The target was a BolA family transcriptional regulator, with this sequence: MSETRIAAIRQRLTDALEPSYLEVIDESHLHVGHPGAKDGKGHFRVVISSKQFKGLRPIAQHRLVYDAVADLLETDVHALSIEVR

The starting design was an antibody Fv: VH: EVQLVQSGAEVKKPGSSVKVSCKASGGTSSVIFISWVRQAPGQGLEWMGVILINYGIPNYAQKFQGRVTITADESTSTAYMELSSLRSEDTAVYYCARSKGSRPLPMYWGQGTLVTVSS VL: NFMLTQPHSVSESPGKTVTISCTRSSGRIGKYSLQWYQQRPGSAPTTVIYEANKRPSGVPDRFSGSIDSSSNSASLTISGLKTEDEADYYCQSSEPSDDVLVFGGGTKLTVL

Predicted starting complex, target first:
Amino acid sequence: MSETRIAAIRQRLTDALEPSYLEVIDESHLHVGHPGAKDGKGHFRVVISSKQFKGLRPIAQHRLVYDAVADLLETDVHALSIEVR
Amino acid sequence: EVQLVQSGAEVKKPGSSVKVSCKASGGTSSVIFISWVRQAPGQGLEWMGVILINYGIPNYAQKFQGRVTITADESTSTAYMELSSLRSEDTAVYYCARSKGSRPLPMYWGQGTLVTVSS
Amino acid sequence: NFMLTQPHSVSESPGKTVTISCTRSSGRIGKYSLQWYQQRPGSAPTTVIYEANKRPSGVPDRFSGSIDSSSNSASLTISGLKTEDEADYYCQSSEPSDDVLVFGGGTKLTVL
Repeated sequence: MSETRIAAIRQRLTDALEPSYLEVIDESHLHVGHPGAKDGKGHFRVVISSKQFKGLRPIAQHRLVYDAVADLLETDVHALSIEVR
Repeated sequence: EVQLVQSGAEVKKPGSSVKVSCKASGGTSSVIFISWVRQAPGQGLEWMGVILINYGIPNYAQKFQGRVTITADESTSTAYMELSSLRSEDTAVYYCARSKGSRPLPMYWGQGTLVTVSS
Repeated sequence: NFMLTQPHSVSESPGKTVTISCTRSSGRIGKYSLQWYQQRPGSAPTTVIYEANKRPSGVPDRFSGSIDSSSNSASLTISGLKTEDEADYYCQSSEPSDDVLVFGGGTKLTVL
């Protein structure tokens, strides 16, 4: 369940951004009792680098990550923490 | 139901600063972009900047760079716009607007905050 | 840097159809974001068209949007015109990453 969602996040980010580095971490255990956690959605952290980020402002880099996983944010992922390297 | 509620009207003297708040509520998206747009009396809409509340990451219109500061408090889903070194031509209604999805494009609009700059 | 050009005003009679144009000065208009906003006197703007041709919930289907690549312009079309449609209408587009937005100058629609 957690690993299925990690795999889905990895696949979308790989397909969209061709990352040179990608780590997807389930952090749901750090957010027990958070209002969003009540709907069964998880909290994940993404550490990512991609040549597609070159020349983009930070807000645009974050948008590209959110765009790649947009469908998952509606169903399986409550929150996505992003660290761009 | 998405709602954006802005702080009340303000009267300011030239050279001072103003800070307008915008509290977002409702909606199901964890990604919240808030744009700030102003409208001087009888004039059109003018984009000032945007913030991704989740990380406090702003981007500003070039015209306002150096005078505008856009910040956020994710825990309350509130964005703030501060405009410094006020002049009479900064008299306007200031709107916040929220995205629906992951693109920072206005979908839902706040009620507006009138800021009057006069001596 | 780009500009969006709209006619300053348009007018038409109730029941008729009006079209408001929005021309982008550089870059292909269909490649970037395109939104339309309605602002009635004394009120905040409301979104009437997003993604060039989509309507938010609650917006009547007599509002429609389109893109014309040959003139590098977008159009807002309002059919079955009603007196309540009298408002200012703004188009909005963006730079490539949607992190810089530009509004058109606005069009005052008068319903006679």

All structures and changes in binding described here came from computation, and none was checked by experiment. HC and LC mark the antibody's heavy and light chains, each numbered sequentially.

The Fv sat against a target helix. HC F33, V50, L52 and I57 gathered around target I59, while HC V31, L52, Y55 and S102 lay against target Y66. HC S30 and Y55 hydrogen-bonded to the target backbone, the first at H78 and the second at strand residues L80 and I82. LC E95 and D99 formed salt bridges with target R57, and LC D98 formed one with target R63. Each variant was made from the best design so far, called the parent sequence, and compared with it.

## Variant 1

HC F33->I/N59->Q was predicted to be severely damaging. HC F33 had rested on target I59 and R63, while HC N59 only grazed the target. The variant could not be placed reliably. Losing the broad aromatic face may have loosened the packing, but neither mutation was tested alone. The parent sequence was kept.

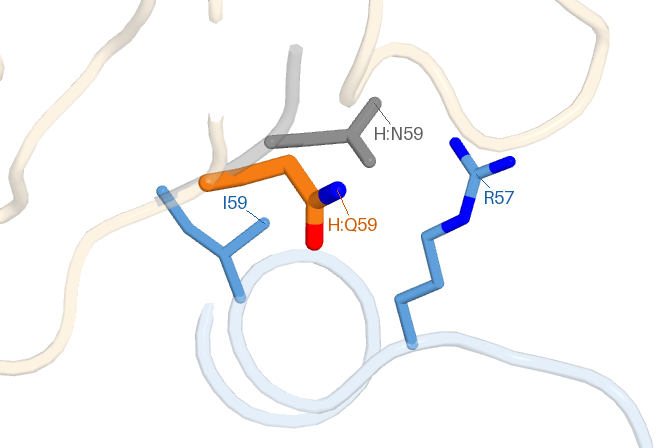
HC N59->Q near target R57 and I59, with the old side chain gray, the new one orange and target residues blue. Throughout, dashed lines are the polar contacts of just the one model drawn; the text counts only contacts that most of the models share.

## Variant 2

HC T28->S/I57->L was expected to be a stronger binder and became the parent sequence. HC position 28 made no lasting contact with either side chain. Leucine at HC 57 met target P58, I59 and H62, just as isoleucine had. Its different branching may have fitted that surface better, though the contacts did not explain the gain.

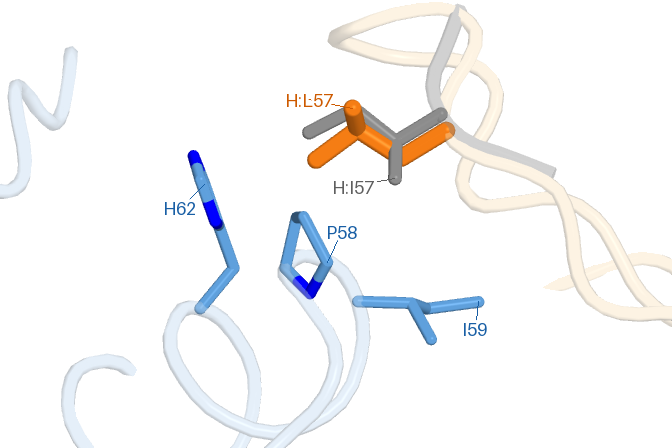
HC I57->L beside target P58, I59 and H62.

## Variant 3

HC I51->D with LC D99->Y/V100->A was predicted to be very harmful and was dropped. No dependable model of the complex emerged. LC D99 had paired with target R57, a salt bridge that tyrosine cannot make. The other two positions had hardly reached the target, although a charge in place of hydrophobic HC I51 could have disturbed the antibody's own packing.

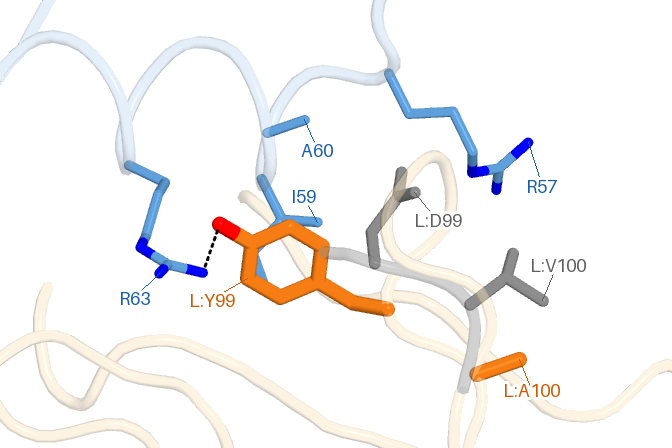
LC D99->Y/V100->A near target R57, I59, A60 and R63.

## Variant 4

The single mutation HC P104->I was predicted to strengthen binding. Proline in this CDR-H3 position had lain against target R63, and isoleucine kept that contact while also reaching target I59. Elsewhere, LC D99 gained contact with target A60, and LC S97 lost a backbone hydrogen bond to target R63. The larger hydrophobic side chain probably covered the helix more fully. It was carried forward.

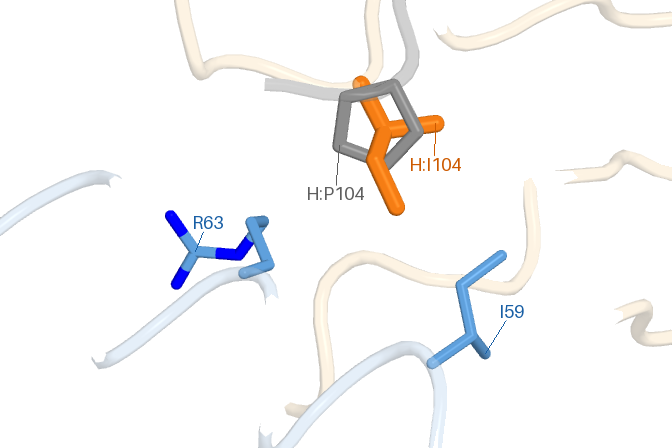
HC P104->I beside target I59 and R63.

## Variant 5

HC F33->R/S102->G was expected to be a far weaker binder and was discarded. HC F33 had covered target I59 and R63, and HC S102 had touched target Y66 and hydrogen-bonded to target D67. The new contacts were too uncertain to read. Arginine would plausibly have brought positive charge close to target R63, while glycine removed the bonding hydroxyl.

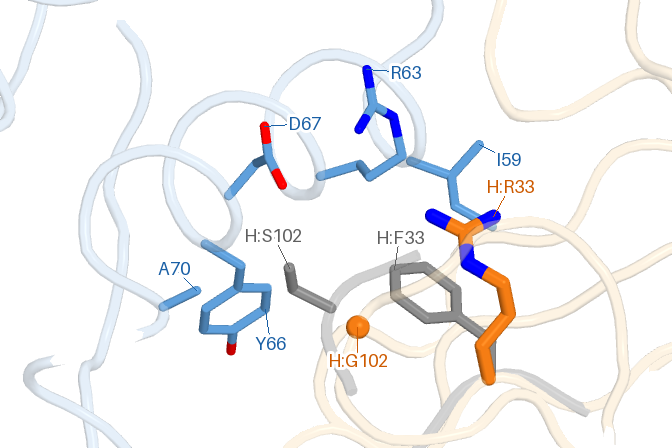
HC F33->R/S102->G laid onto the earlier design's pose, with target I59, R63, Y66 and D67.

## Variant 6

HC Y55->L/P58->M with LC S97->Y was predicted to weaken binding, so the parent sequence stayed. Leucine at HC 55 still met target H62 but lost tyrosine's contact with target Y66 and its hydrogen bonds to the strand. HC M58 remained peripheral, LC Y97 reached target L56, and HC I104 slipped off target I59. The added contact apparently did not offset the losses, though no single mutation could be blamed.

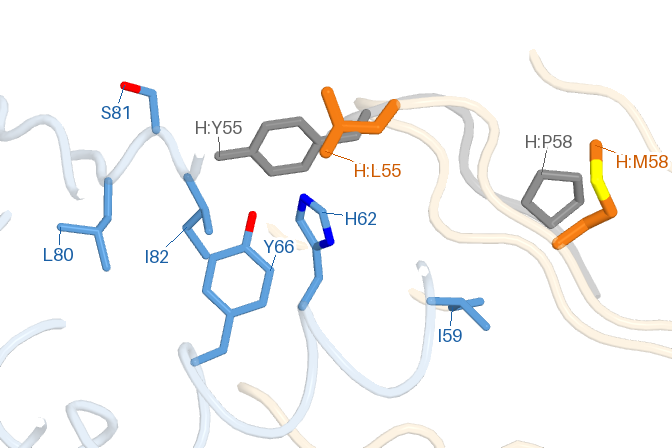
HC Y55->L/P58->M near target I59, H62, Y66, L80 and I82.

## Variant 7

HC Y55->E/L57->I was predicted to be tolerated, with no clear gain, and was not adopted. Glutamate stayed against target H62 and traded the strand hydrogen bonds for one to target Y66. HC I57 touched the same residues as leucine, while HC N59 lost target R57 and HC I104 lost target I59. The new hydrogen bond may have provided some compensation.

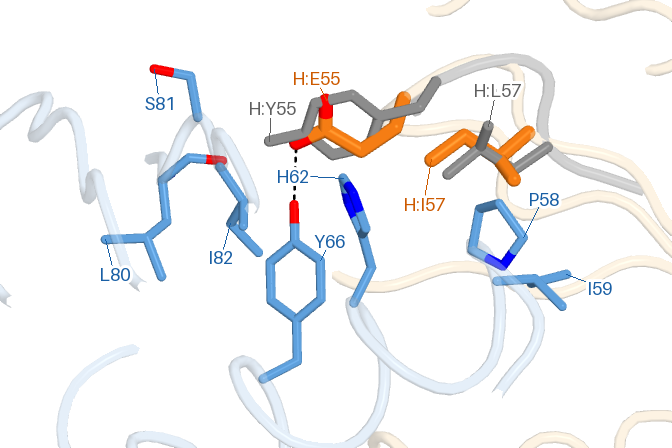
HC Y55->E/L57->I with target P58, I59, H62, Y66 and I82.

## Variant 8

HC L57->V/N59->Q with LC D99->I was predicted to weaken binding greatly and was set aside. The shorter valine gave up nearly all of leucine's contact with target P58, I59 and H62. Target R57 lost both its hydrogen bond from HC N59 and its salt bridge with LC D99, although the replacements still touched the target. Thinner packing and lost polar partners probably both contributed.

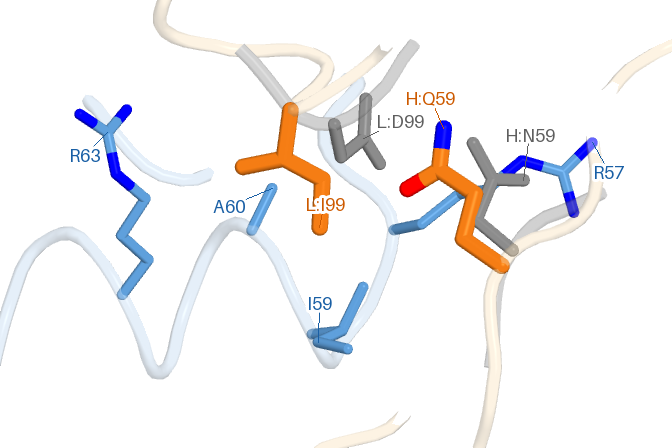
LC D99->I and HC N59->Q near target R57, I59, A60 and R63.

## Variant 9

HC S30->N/Y55->V was predicted to be advantageous, and both mutations entered the parent sequence. HC S30 had by now only brushed target H78, whereas the longer asparagine hydrogen-bonded to its backbone. Valine at HC 55 lost the strand hydrogen bonds and most contact with target H62 and Y66. The new bond was the visible gain, but the contacts did not show why the pair came out ahead.

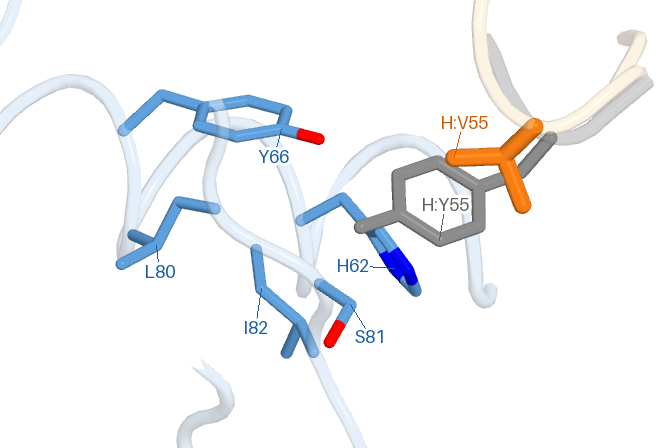
HC Y55->V with target H62, Y66, L80, S81 and I82.

## Variant 10

HC R103->K was predicted to be harmless but no improvement, leaving the parent sequence unchanged. Lysine formed a salt bridge with target D67 yet, like arginine, sat near the positive charge of target R63. Between an acidic and a basic neighbor, the two cations seemed to strike a similar balance.

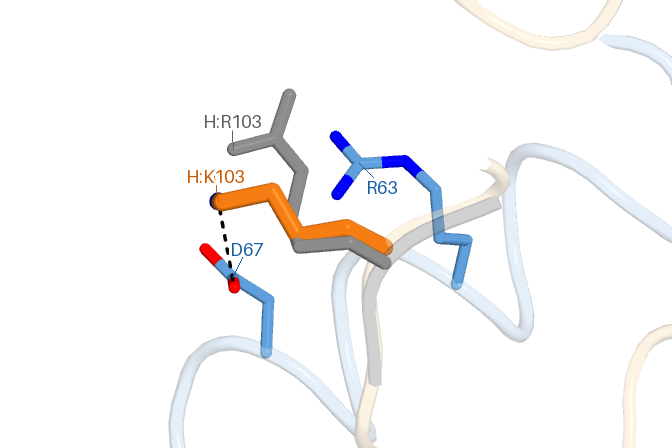
HC R103->K near target R63 and D67.

## Variant 11

HC F33->R/S102->A was predicted to be highly damaging and was not kept. The model gave no trustworthy placement. Alanine could not preserve serine's hydrogen bond to target D67, and arginine again displaced the ring that had covered target I59 and R63. The repeat cast suspicion on HC R33, but both variants carrying it had also lost the HC S102 hydroxyl.

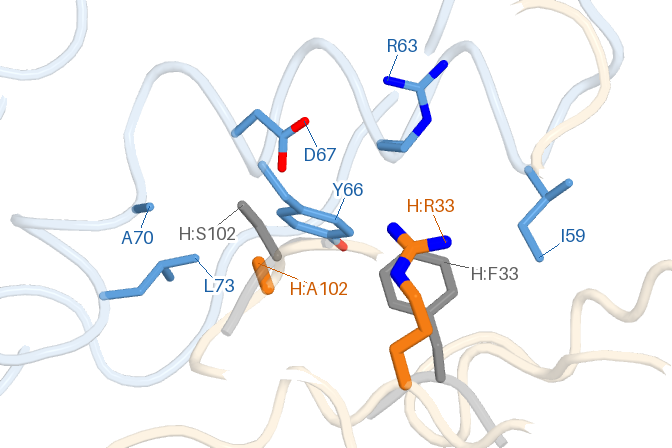
HC F33->R/S102->A with target I59, R63, Y66 and D67.

## Variant 12

HC F33->Y/V55->Y with LC D98->G was predicted to be helpful and became the parent sequence. HC Y33 kept an aromatic ring on target I59, and the restored HC Y55 met target H62 and bonded to the backbone of target I82.

Glycine removed the LC D98 salt bridge to target R63, which instead bonded to the LC S97 backbone. HC R103 paired with target D67 as HC S102 drew away from target Y66 and D67. The gain could have come from the restored tyrosine, the rearranged polar contacts or both.

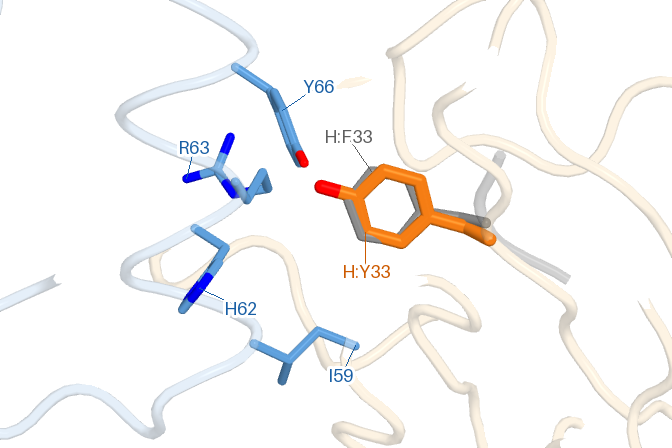
HC F33->Y among target I59, H62, R63 and Y66.

## Variant 13

Combining HC L52->Y with LC P96->E was predicted to be very harmful, and the parent sequence stood. HC L52 had nestled among target I59, H62 and Y66, whereas LC P96 scarcely met target R63. Tyrosine may have been too bulky for that central site, or losing proline may have reshaped CDR-L3. With no reliable structure, both explanations remained open.

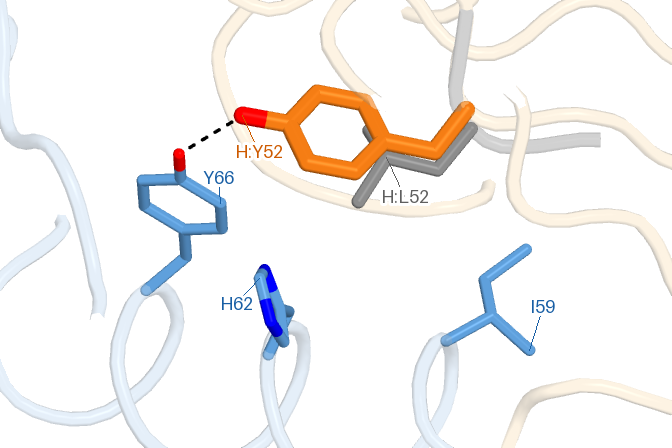
HC L52->Y among target I59, H62 and Y66.

## Variant 14

HC S102->W/I104->Q was expected to be a much weaker binder and was rejected. Tryptophan spread over target Y66, A70 and L73, but glutamine largely lost isoleucine's contact with target R63. HC R103 switched from target D67 to E74, HC L52 left target Y66, and HC N30 lost its bond to the target H78 backbone. The large ring may have gained its contacts by displacing its neighbors, while the polar glutamine weakened the packing.

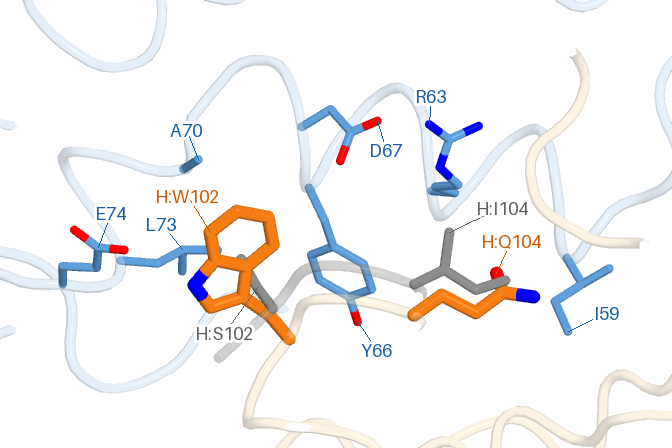
HC S102->W/I104->Q with target R63, Y66, D67, A70, L73 and E74.

## Variant 15

HC N30->D was predicted to be tolerated, with binding about unchanged, and was not carried forward. Asparagine had hydrogen-bonded to both the backbone and side chain of target H78, whereas aspartate only skimmed target H78 and A79. This isolated change suggested that those bonds added little, perhaps because water can replace them at the edge of an interface.

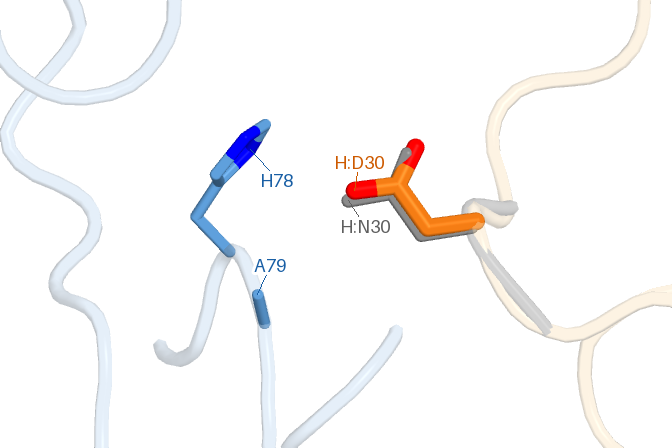
HC N30->D beside target H78 and A79.

## Variant 16

HC Y55->S/N59->R was predicted to weaken binding sharply and was dropped. The small serine lost the bond to target I82 and most contact with target H62. Arginine at HC 59 replaced a hydrogen bond to target R57 with a nearby like charge, and the LC D99 salt bridge to that residue disappeared. Since HC 55 had accepted a small residue before, repulsion seemed the likelier cause, though it was not isolated.

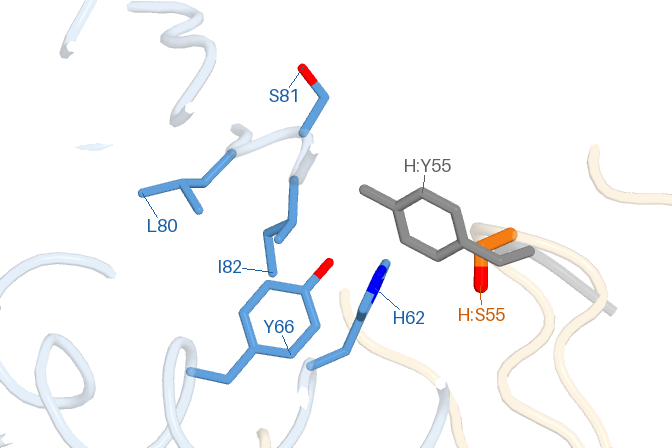
HC Y55->S with target H62, Y66, L80, S81 and I82.

## Variant 17

On its own, HC R103->N was predicted to be damaging, so arginine was retained. The short, neutral asparagine lost the salt bridge to target D67 and found no stable partner. Hydrogen bonds to target R63 shifted from LC S97 to LC S33 and G98, and HC N30 lost its bond to the target backbone. Together with the tolerated lysine, this suggested that a long, positive side chain suited the position.

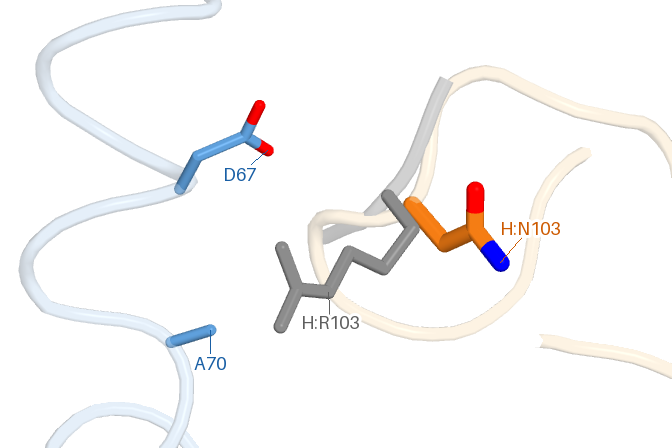
HC R103->N near target D67 and A70.

## Variant 18

HC Y55->F/I104->D was expected to be a far weaker binder and was not adopted. Phenylalanine lay against target H62, Y66, S81 and I82 but lacked the hydroxyl for the backbone bond. Aspartate stayed against target R63 and added a salt bridge, so the contacts alone did not explain the size of the loss. Stripping water from a charge at a formerly hydrophobic position may have cost more than the bridge returned.

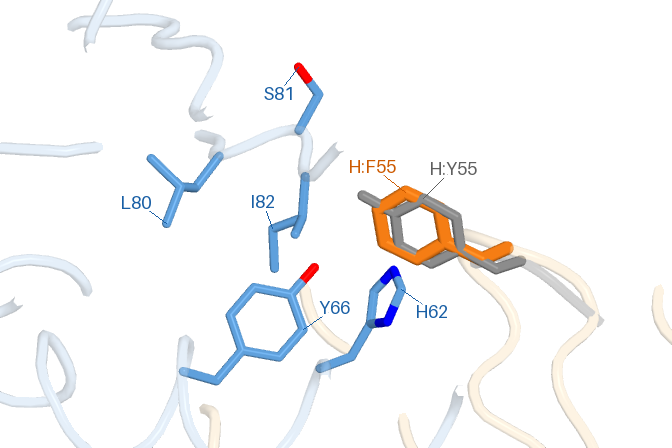
HC Y55->F with target H62, Y66, L80, S81 and I82.

## The final design

The best design was variant 12: VH: EVQLVQSGAEVKKPGSSVKVSCKASGGSSNVIYISWVRQAPGQGLEWMGVILINYGLPNYAQKFQGRVTITADESTSTAYMELSSLRSEDTAVYYCARSKGSRILPMYWGQGTLVTVSS VL: NFMLTQPHSVSESPGKTVTISCTRSSGRIGKYSLQWYQQRPGSAPTTVIYEANKRPSGVPDRFSGSIDSSSNSASLTISGLKTEDEADYYCQSSEPSGDVLVFGGGTKLTVL

It carried HC T28->S/S30->N/F33->Y/I57->L/P104->I and LC D98->G. It was expected to be a far stronger binder than the starting design, and its interface was modelled with confidence.

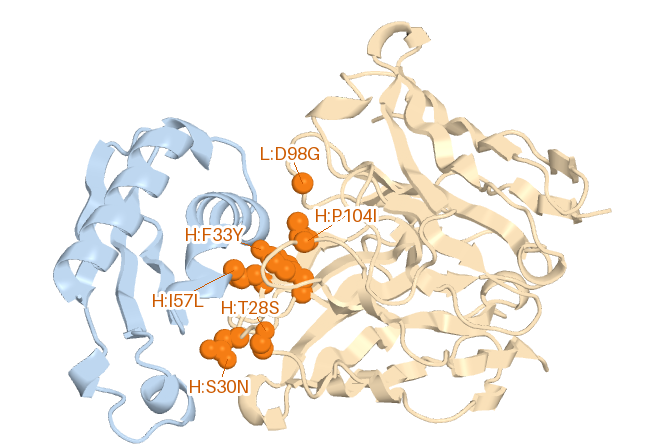
The final complex, with the target pale blue, the binder pale orange and side chains that differ from the start as orange spheres.

## What the predictions favored

The predictions favored hydrophobic cover over target P58, I59, H62 and Y66, supplied by an aromatic ring at HC 33, valines at HC 31 and 50, and leucines at HC 52 and 57. Isoleucine at HC 104, against target R63, was the only gain traced to a single mutation.

Around that core, they favored complementary polar partners: HC N59 and LC D99 for target R57, and arginine or lysine at HC 103 for target D67. HC Y55 reached the target strand and HC N30 reached target H78, but both positions allowed alternatives, and the LC D98 salt bridge was dispensable.

They disfavored asparagine at HC 103. They also ran against variants with arginine at HC 33 or 59, bulky rings at HC 52 or 102, valine at HC 57, polar residues at HC 104, or no acid at LC 99, although each of those changes was seen only alongside other mutations.